Editing a nanobody against a Planktomarina carboxymethylenebutenolidase

The surface this nanobody covers on carboxymethylenebutenolidase from Planktomarina is built from helices and loops. It combines nonpolar side chains, including methionine, leucine and phenylalanine, with exposed backbone and the charged groups of lysine, arginine and glutamate. All structures and binding outcomes here are computed rather than measured.

Target sequence: MNITKLTASDGFEFESYLVKPASKPRGAIVVLQEIFGVNSHIRSICKRLVENGYVVIAPAIFDRIQPGFESGYTSEEVARAKSLMQSFKIDTALLDLDAAREHVASSGNVGLVGFCLGGSLSWLAATRLNGFSCASSFYGGMVQQFAAEVARCPVQFHYGVDDASIPAENYEEVQKQNPEAEFYLYENAGHGFNCDQRESYAAKPASIAWTRTLAFLQTNLSKP

Starting nanobody: QVQLVESGGGLVQAGGSLRLSCAASGSIDGIATMGWYRQAPGKERELVAAINLIFFVTYYADSVKGRFTISRDNAKNTVYLQMNSLKPEDTAVYYCAAKDFERGKYYWGQGTQVTVSS

Folding the sequences together gives this model.
């Protein structure tokens, strides 16, 4: 039983995937989905993080569009997920992820880890919300658009050199505007390089990025 | 497979305007980004403008900012490049390009010539 129901500050009810470690938690992590819902990949990320001693929650931010949506990666599934983005709203997604943060805040400091859409939302949560101790952003396609906003906590960026969705000029602008953030660029890695359930998976970059993410979380979530 | 068909090129005087079109067909569901590259004689092909088809974020090369606008028509799977205040330096073959979401593979159109006379 890993599903919990939350209520955002505007009254909207949505589901989250919630997993807890067997021992006293080292803190908590909000995991932010791609455009495919809280699917098997996102759930596997959550399970890997709980194995590292964190309480982990993944809000279903597409519940505002289509409750219970989750998807694989066939061409038809990609097309469906892309169509849902036409109804997506940043402001309401931020309400949902903040409700997830509040839900796990009793477990210690709260960090963010997000991928694709969730990578962009990790940045925006760091610049617009209080209560997060750090944010690790993977291949966020919208970050450049908001790169001038000022983060309220440490931020870490992961980009693939071969990312078809993010021209080099865009992630270079992110780095230029945010010189104090950790910034990692991976050769032989495209969009979604961390997803081991897709053809885009790049095992070596994913392993390095994961190690860097865990170190970043340990450093920033252990602080008073 | 993805096919890209450009149209709208031609000869125009400096200060004039052109609108390029790129219609995409075939297995287009997996395309993440569409855009325009150009190649002048003896020069490397350069990115001019791009639009992300998932998040609708646009990019423009510094040399064309404020003069060129990329847009799309989702119903027709078509991307446009509105080119205003054209300069002789804009003379090039303009190529429509698309990038696959999963693998980052490029698909290219045949190119359309834009010539800006002084």
């Amino acid at each position: 039983m890993n599903i919990t129901k939350l209520t955002a500050s505007d009254g909207f009810e949505f589901e989250s995937y919630l997993v807890k470690p067997a021992s006293k938690p080292r803190g908590a992590i909000v995991v932010l989905q791609e455009i495919f819902g809280v699917n098997s990949h996102i759930r596997s990320i959550c399970k890997r993080l709980v194995e590292n001693g964190y309480v982990v929650i993944a809000p279903a931010i597409f519940d505002r569009i289509q409750p219970g949506f989750e998807s694989g990666y066939t061409s038809e599934e990609v097309a469906r997920a892309k169509s849902l983005m036409q109804s997506f709203k940043i402001d309401t997604a931020l309400l949902d992820l903040d409700a997830a943060r509040e839900h796990v805040a009793s477990s210690g400091n709260v960090g963010l880890v997000g991928f694709c859409l969730g990578g962009s939302l990790s940045w925006l949560a760091a610049t617009r919300l209080n209560g997060f101790s750090c944010a690790s952003s993977f291949y966020g396609g919208m970050v450049q658009q908001f790169a001038a906003e000022v983060a309220r906590c440490p931020v870490q960026f992961h980009y693939g050199v071969d990312d078809a969705s993010i021209p080099a000029e865009n992630y270079e602008e992110v780095q230029k505007q945010n010189p104090e953030a950790e910034f990692y660029l991976y050769e032989n890695a495209g969009h979604g390089f961390n997803c081991d359930q897709r053809e885009s998976y790049a095992a070596k970059p994913a392993s390095i990025a994961w190690t860097r993410t865990l170190a970043f979380l340990q450093t920033n979530l252990s602080k008073p | 497979q993805v096919q890209l068909v450009e149209s709208g090129g031609g000869l125009v005087q400096a200060g004039g305007s052109l609108r390029l079109s790129c219609a995409a067909s075939g297995s287009i569901d997996g395309i993440a980004t569409m855009g325009w590259y150009r190649q002048a004689p003896g020069k490397e092909r350069e990115l001019v403008a791009a639009i992300n088809l998932i998040f609708f974020v646009t990019y423009y090369a510094d040399s064309v900012k404020g003069r060129f606008t990329i847009s799309r028509d989702n119903a027709k799977n078509t991307v446009y490049l509105q080119m205003n205040s054209l300069k002789p330096e804009d003379t090039a073959v303009y190529y429509c390009a698309a990038k696959d979401f999963e693998r980052g593979k490029y698909y290219w159109g045949q190119g359309t010539q834009v010539t800006v006379s002084s």

Each variant is made from, and compared with, the parent sequence, meaning the best design so far. Edited residues always belong to the binder, whose binding loops are CDR1, CDR2 and CDR3.

1. Asp100, in CDR3, grazes target Ala164. What would you expect tyrosine in place of Asp100 to do to binding, if anything? Prediction: Probably nothing, and the parent sequence stays. Tyrosine also just grazes Ala164, which suggests that this side chain contributes little. Elsewhere, binder Asp29 loses its backbone hydrogen bond to target Lys82.

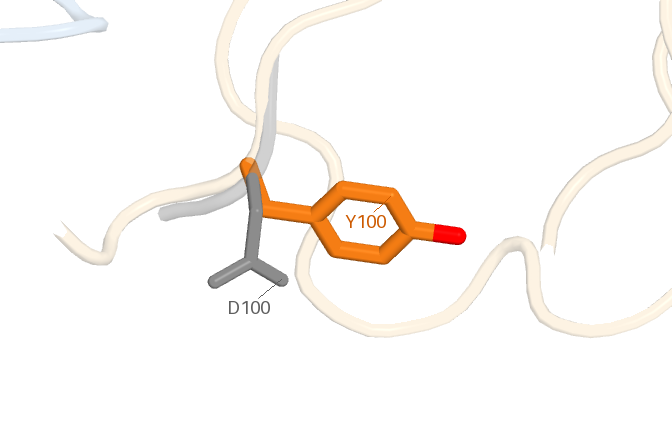
Tyrosine in place of Asp100, with the old side chain gray and the new one orange; target residues, otherwise blue, are too distant to be drawn. The close-ups each come from a single predicted structure, whose polar contacts are dashed; the discussion ignores those that don't recur across predictions.

2. Ala32 in CDR1 brushes target Ser165, and Glu102 in CDR3 forms a salt bridge with target Arg198. Do tyrosine in place of Ala32 and aspartate in place of Glu102 hurt binding? Prediction: Yes, they hurt it, and no reliable pose emerges. Tyrosine may crowd the interface, or the shorter aspartate may fall short of the arginine.

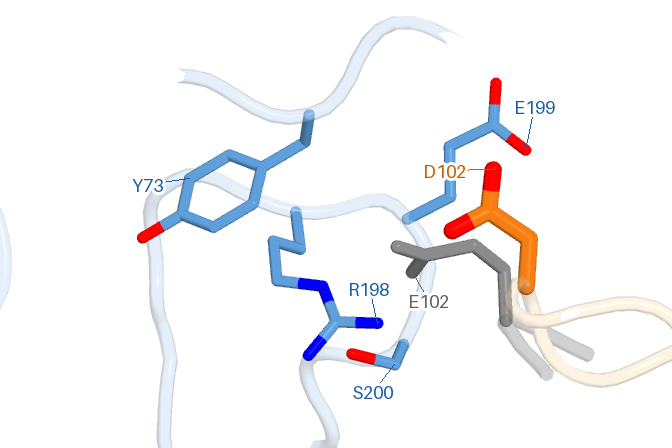
Aspartate in place of Glu102, with target Tyr73, Arg198, Glu199 and Ser200.

3. In CDR2, Ile54 rests against target Ile35 and Lys82, while Leu53 and Phe56 make no lasting contact. True or false: isoleucine in place of Leu53, leucine in place of Ile54 and glutamate in place of Phe56 would boost affinity. Prediction: False; affinity goes down. The binder's placement becomes uncertain. Altered branching or the new charge could disturb the loop.

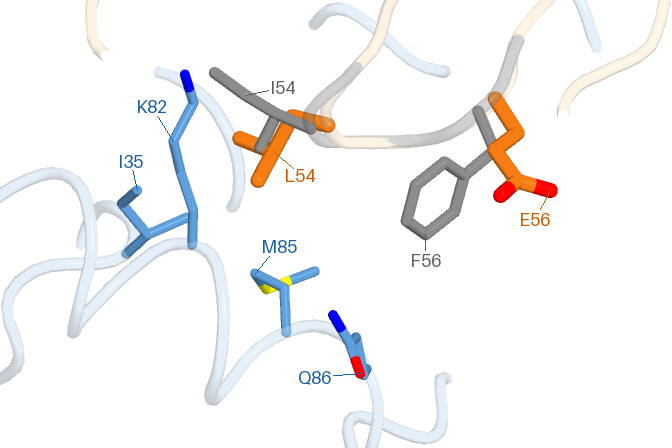
Leucine in place of Ile54 and glutamate in place of Phe56, with target Ile35, Lys82 and Met85.

4. Val57 in CDR2 skims several target residues, including Met142 and Gln145, while Phe101 in CDR3 lies against target Phe36, His191 and Arg198. May I ask whether threonine in place of Val57 and lysine in place of Phe101 reduce the binder's hold? Prediction: Yes, the hold is reduced, with no dependable pose. Burying a charge where the ring sits may be costly, though threonine could share the blame.

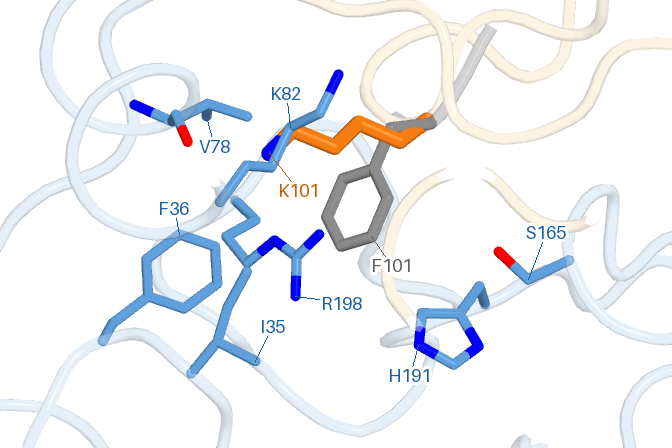
Lysine in place of Phe101, overlaid on the parent sequence's pose, with target Phe36, His191 and Arg198.

5. Thr33 in CDR1 hydrogen-bonds to the backbone of target Ala164, and Phe101 sits as before. True or false: with asparagine in place of Thr33 and glutamine in place of Phe101, the binder no longer binds as well as the parent sequence. Prediction: True, it binds less well. The complex is poorly defined, perhaps through loss of the hydrogen bond, the ring's packing or both.

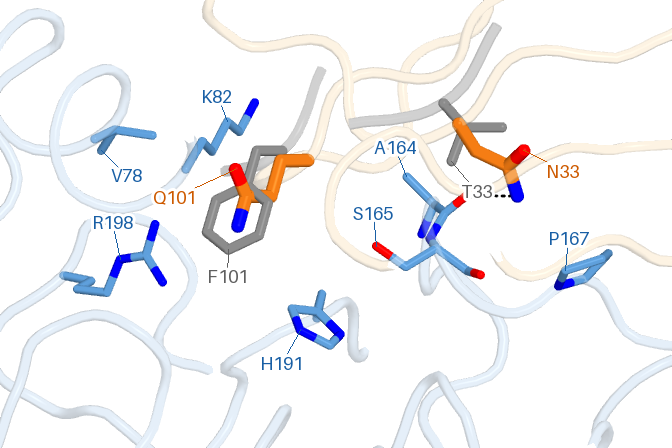
Glutamine in place of Phe101 and asparagine in place of Thr33, with target Ala164, His191 and Arg198.

6. Phe101 still meets target Phe36, His191 and Arg198. Weaker or stronger: the binder with only histidine in place of Phe101? Prediction: Weaker, and without a trustworthy pose. Histidine keeps a ring but is more polar, so the site probably values hydrophobicity over ring shape.

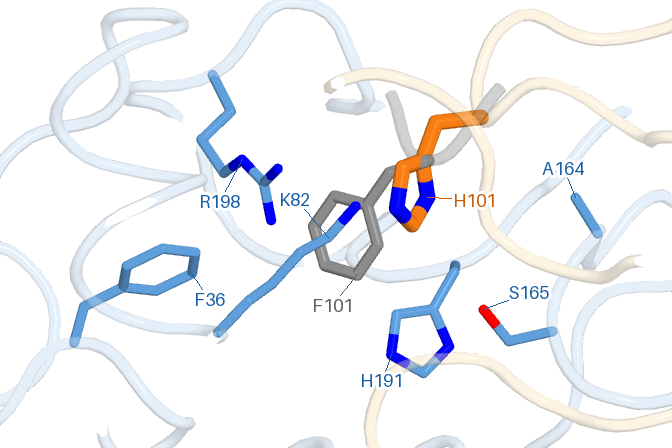
Histidine in place of Phe101, with target Phe36, His191 and Arg198.

7. Gly30 in CDR1 has no consistent contact, and Glu102 pairs with target Arg198. What would you expect from serine in place of Gly30 and leucine in place of Glu102? Prediction: Probably stronger binding, and both edits carry forward. Ser30 brushes target Val78, and Leu102 settles against target Tyr73 and Val78, while binder Phe101 leaves Arg198. Nonpolar packing plausibly outweighs the lost salt bridge, although neither edit is tested alone.

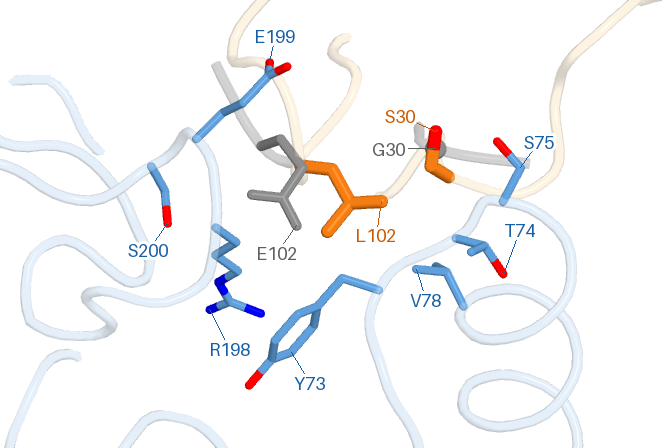
Leucine in place of Glu102 and serine in place of Gly30, with target Tyr73, Val78 and Arg198.

8. Phe101 now leans on target Phe36 and Val78. Does leucine in place of Phe101 hurt binding? Prediction: No, it helps, and the edit joins the parent sequence. Leu101 sits against target His191. Unlike lysine, glutamine and histidine, leucine keeps the position nonpolar, and it may fit more easily than the larger phenylalanine.

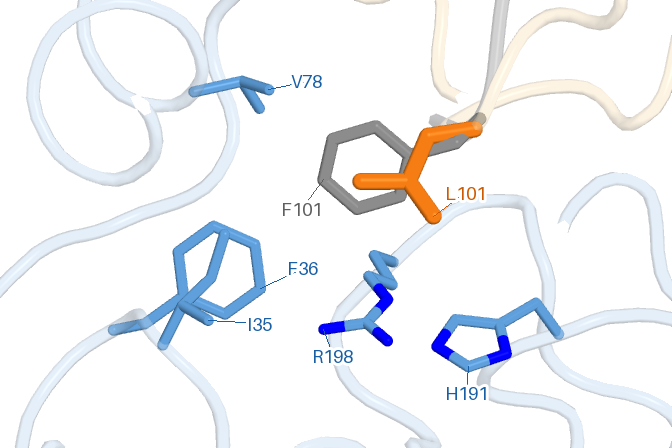
Leucine in place of Phe101, with target Phe36, Val78 and His191.

9. Asn52 in CDR2 hydrogen-bonds to the backbone of target Ser165. True or false: glycine in place of Asn52 would boost affinity. Prediction: False; affinity falls sharply, and the binder cannot be placed reliably. Glycine removes the bonding amide and adds flexibility, either of which could unsettle CDR2.

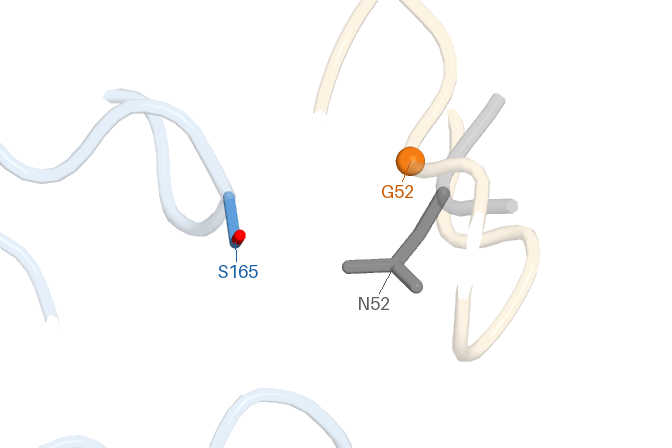
Glycine in place of Asn52, with target Ser165.

10. Asn52 bonds to target Ser165; in CDR3, Leu102 contacts target Val78 and Arg103 forms a salt bridge with target Glu199. Do tyrosine in place of Asn52, histidine in place of Leu102 and lysine in place of Arg103 loosen the hold? Prediction: Yes, greatly, and no clear pose remains. Losing Asn52 might suffice, as variant 9 suggests, but all three contacts are at risk.

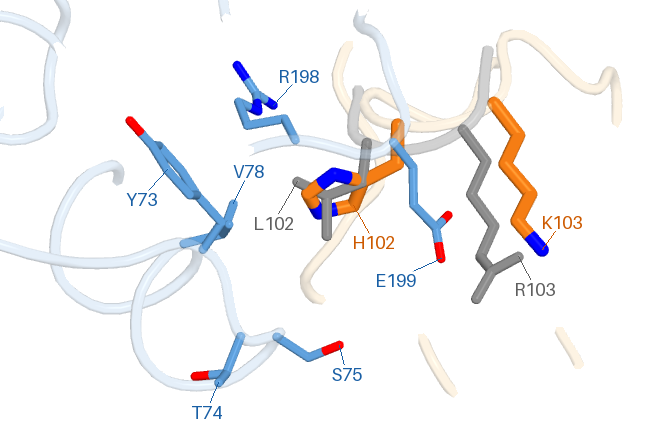
Histidine in place of Leu102 and lysine in place of Arg103, with target Val78, Arg198 and Glu199.

11. Phe55 in CDR2 nestles among target Met85, Cys116, Leu117, Gly141 and Met142; Asp100 grazes target Ala164, and Leu102 meets target Val78. True or false: with tyrosine in place of Phe55, serine in place of Asp100 and phenylalanine in place of Leu102, binding falls below that of the parent sequence. Prediction: True, it falls far below, with the pose in doubt. A hydroxyl may be unwelcome in that largely nonpolar pocket, or Phe102 may be too bulky.

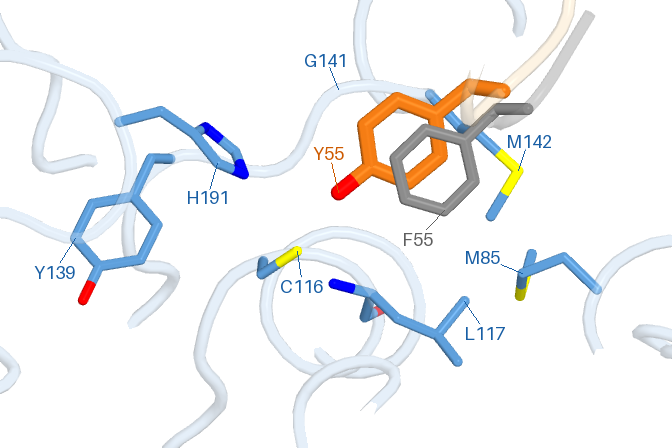
Tyrosine in place of Phe55, with target Met85, Cys116, Leu117 and Met142.

12. Ile54 touches target Ile35 and Lys82, and Asp100 skims target Ala164. Weaker or stronger: the binder with threonine in place of Ile54 and tyrosine in place of Asp100? Prediction: Weaker. Both positions keep their partners. Binder Leu102 trades target Val78 for Glu199 and Ser200, binder Leu47 loses target Pro167, and binder Ala32 gains Ala164. Since Tyr100 is neutral in variant 1, the smaller, more polar threonine is the likelier cause.

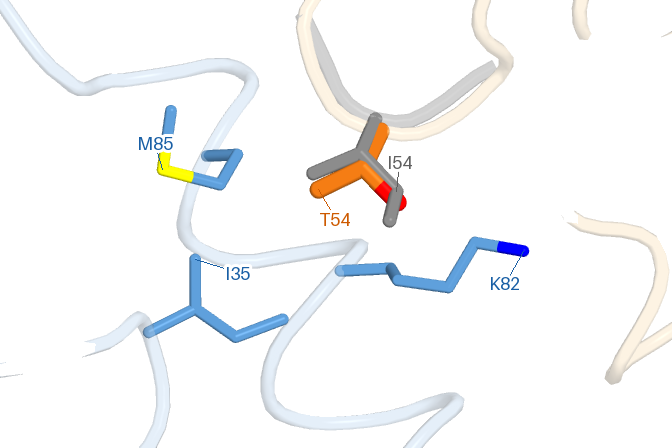
Threonine in place of Ile54, with target Ile35, Lys82 and Met85.

13. Asp29 in CDR1 lies against target Ser75 and Ala79 and makes a backbone hydrogen bond to target Lys82. Thr33 and Asn52 bond to the target backbone at Ala164 and Ser165. What would you expect from serine in place of Asp29, asparagine in place of Thr33 and histidine in place of Asn52? Prediction: Probably much weaker binding. No convincing complex forms, consistent with a need for Asn52, though the other edits may contribute.

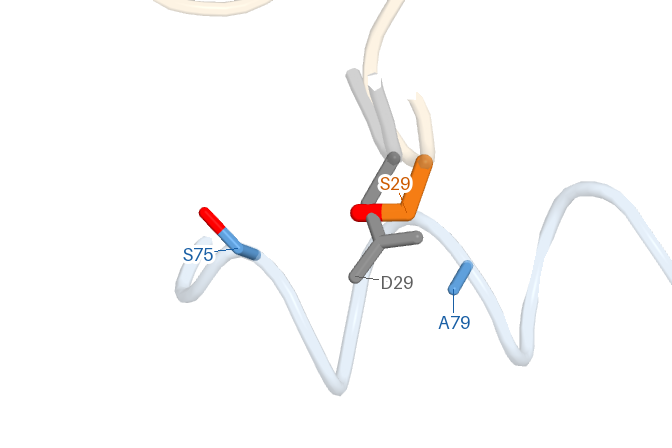
Serine in place of Asp29, with target Ser75 and Ala79.

14. Ile31 in CDR1 makes a backbone hydrogen bond to target Lys82; in CDR3, Leu101 meets target His191 and Gly104 brushes target Ala164. Do valine in place of Ile31, asparagine in place of Leu101 and asparagine in place of Gly104 hurt binding? Prediction: Yes, badly, leaving the pose unresolved. A polar residue at binder position 101 is again a suspect, but its effect is not isolated here.

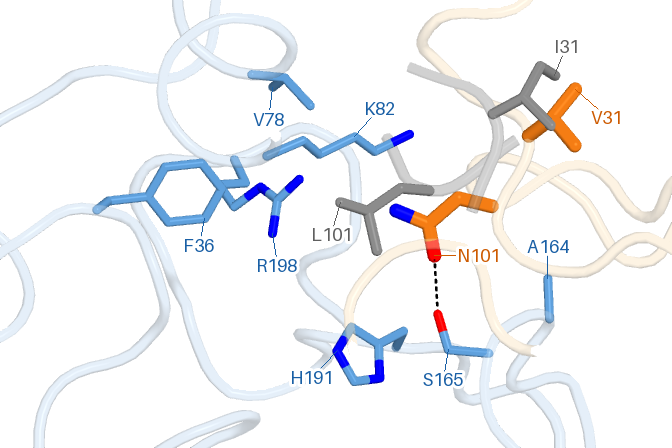
Asparagine in place of Leu101 and valine in place of Ile31, with target Val78, Lys82 and His191.

15. Ile54 contacts target Ile35 and Lys82, Tyr59 in CDR2 rests on target Glu169, and Tyr106 in CDR3 just reaches target Asp162. True or false: arginine in place of Ile54, leucine in place of Tyr59 and arginine in place of Tyr106 would boost affinity. Prediction: False; affinity drops steeply, and the binder finds no settled position. Arg54 would bring a positive charge close to target Lys82, one plausible cause.

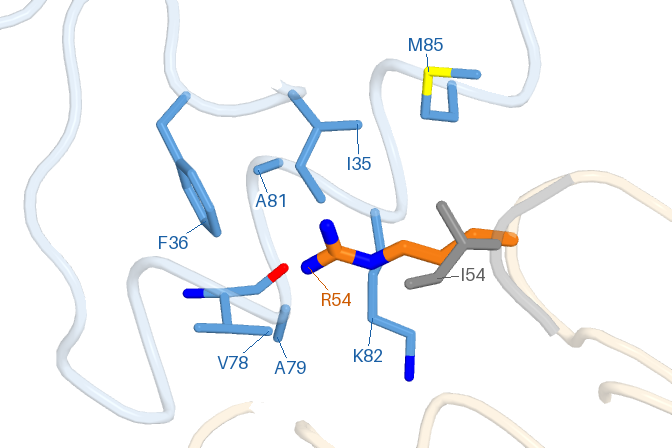
Arginine in place of Ile54, overlaid on the parent sequence's pose, with target Ile35, Lys82 and Met85.

16. Tyr59 rests on target Glu169, while Asp100 and Tyr106 lightly touch target Ala164 and Asp162, respectively. May I ask whether valine in place of Tyr59, tyrosine in place of Asp100 and alanine in place of Tyr106 reduce the hold? Prediction: No, the hold becomes firmer, and all three edits carry forward. Val59 fits against target Pro167, Glu169 and Asn170, Tyr100 still only grazes Ala164, and Ala106 has no regular partner. Binder Ser30, Ile54 and Leu101 gain target Ala79, Met85 and Val78, respectively. Binder Asp29 leaves target Ser75 and Ala79, and binder Thr33 loses its hydrogen bond. The compact valine may let the binder seat more closely, but the credit belongs to the set.

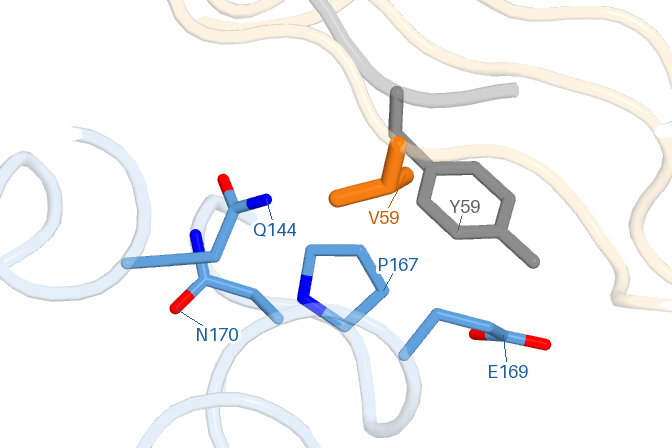
Valine in place of Tyr59, with target Pro167, Glu169 and Asn170.

17. Asn52 bonds to target Ser165, Val57 presses on target Met142, and Leu102 meets target Tyr73, Val78 and Arg198. True or false: with serine in place of Asn52, proline in place of Val57 and glutamate in place of Leu102, the binder no longer binds as well as the parent sequence. Prediction: True, it binds far less well. Ser52 has no stable contact, Pro57 lies against target Gln145, and Glu102 touches target Tyr73, Ser75 and Val78, hydrogen-bonding to Ser75. Binder Phe56 gains target Gly141, Ser165 and His191, while binder Leu47, Ile54 and Phe55 lose target Glu169, Met85 and Cys116, respectively. CDR2 appears to shift, perhaps because of the missing hydrogen bond or the rigid proline.

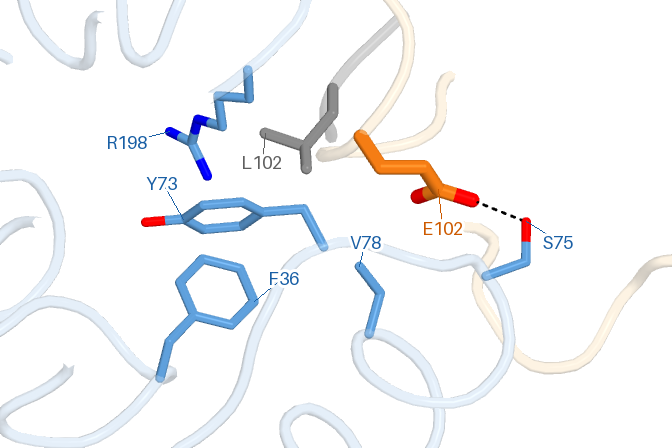
Glutamate in place of Leu102, with target Tyr73, Ser75, Val78 and Arg198.

The best design is variant 16, which also carries the edits of variants 7 and 8. It is predicted to bind far better than the start, with moderate confidence in its interface.

Final sequence: QVQLVESGGGLVQAGGSLRLSCAASGSIDSIATMGWYRQAPGKERELVAAINLIFFVTVYADSVKGRFTISRDNAKNTVYLQMNSLKPEDTAVYYCAAKYLLRGKAYWGQGTQVTVSS

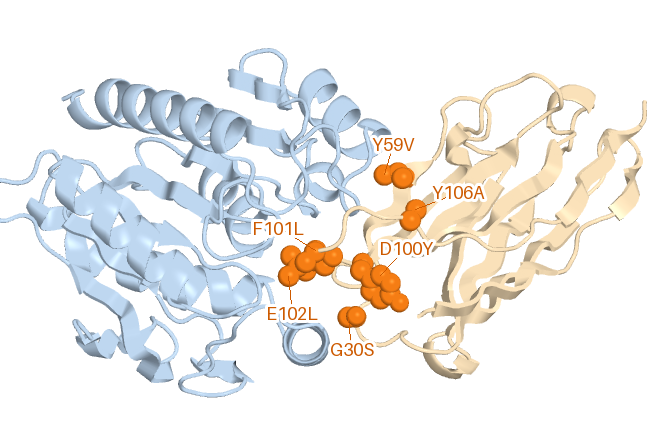
The final complex, with the target pale blue, the binder pale orange and side chains that differ from the start as orange spheres.

For this target, the predictions favor nonpolar packing around a few hydrogen bonds. In CDR2, they favor Asn52 bonding to the backbone of target Ser165, Ile54 against target Lys82 and Met85, and Phe55 in the pocket lined by target Cys116, Leu117 and Met142. In CDR3, they favor Leu101 against target Val78 and His191. Binder Leu102 beside target Tyr73 and the compact binder Val59 beside target Pro167 are favored too, though only as parts of combined edits. Binder Asp29 and Ile31 add backbone hydrogen bonds to target Lys82, while binder position 100 accepts aspartate or tyrosine. The clearest things to avoid are removing the side chain of binder Asn52 and making binder position 101 polar. Less direct evidence argues against added polarity or charge at binder positions 54, 55 and 102.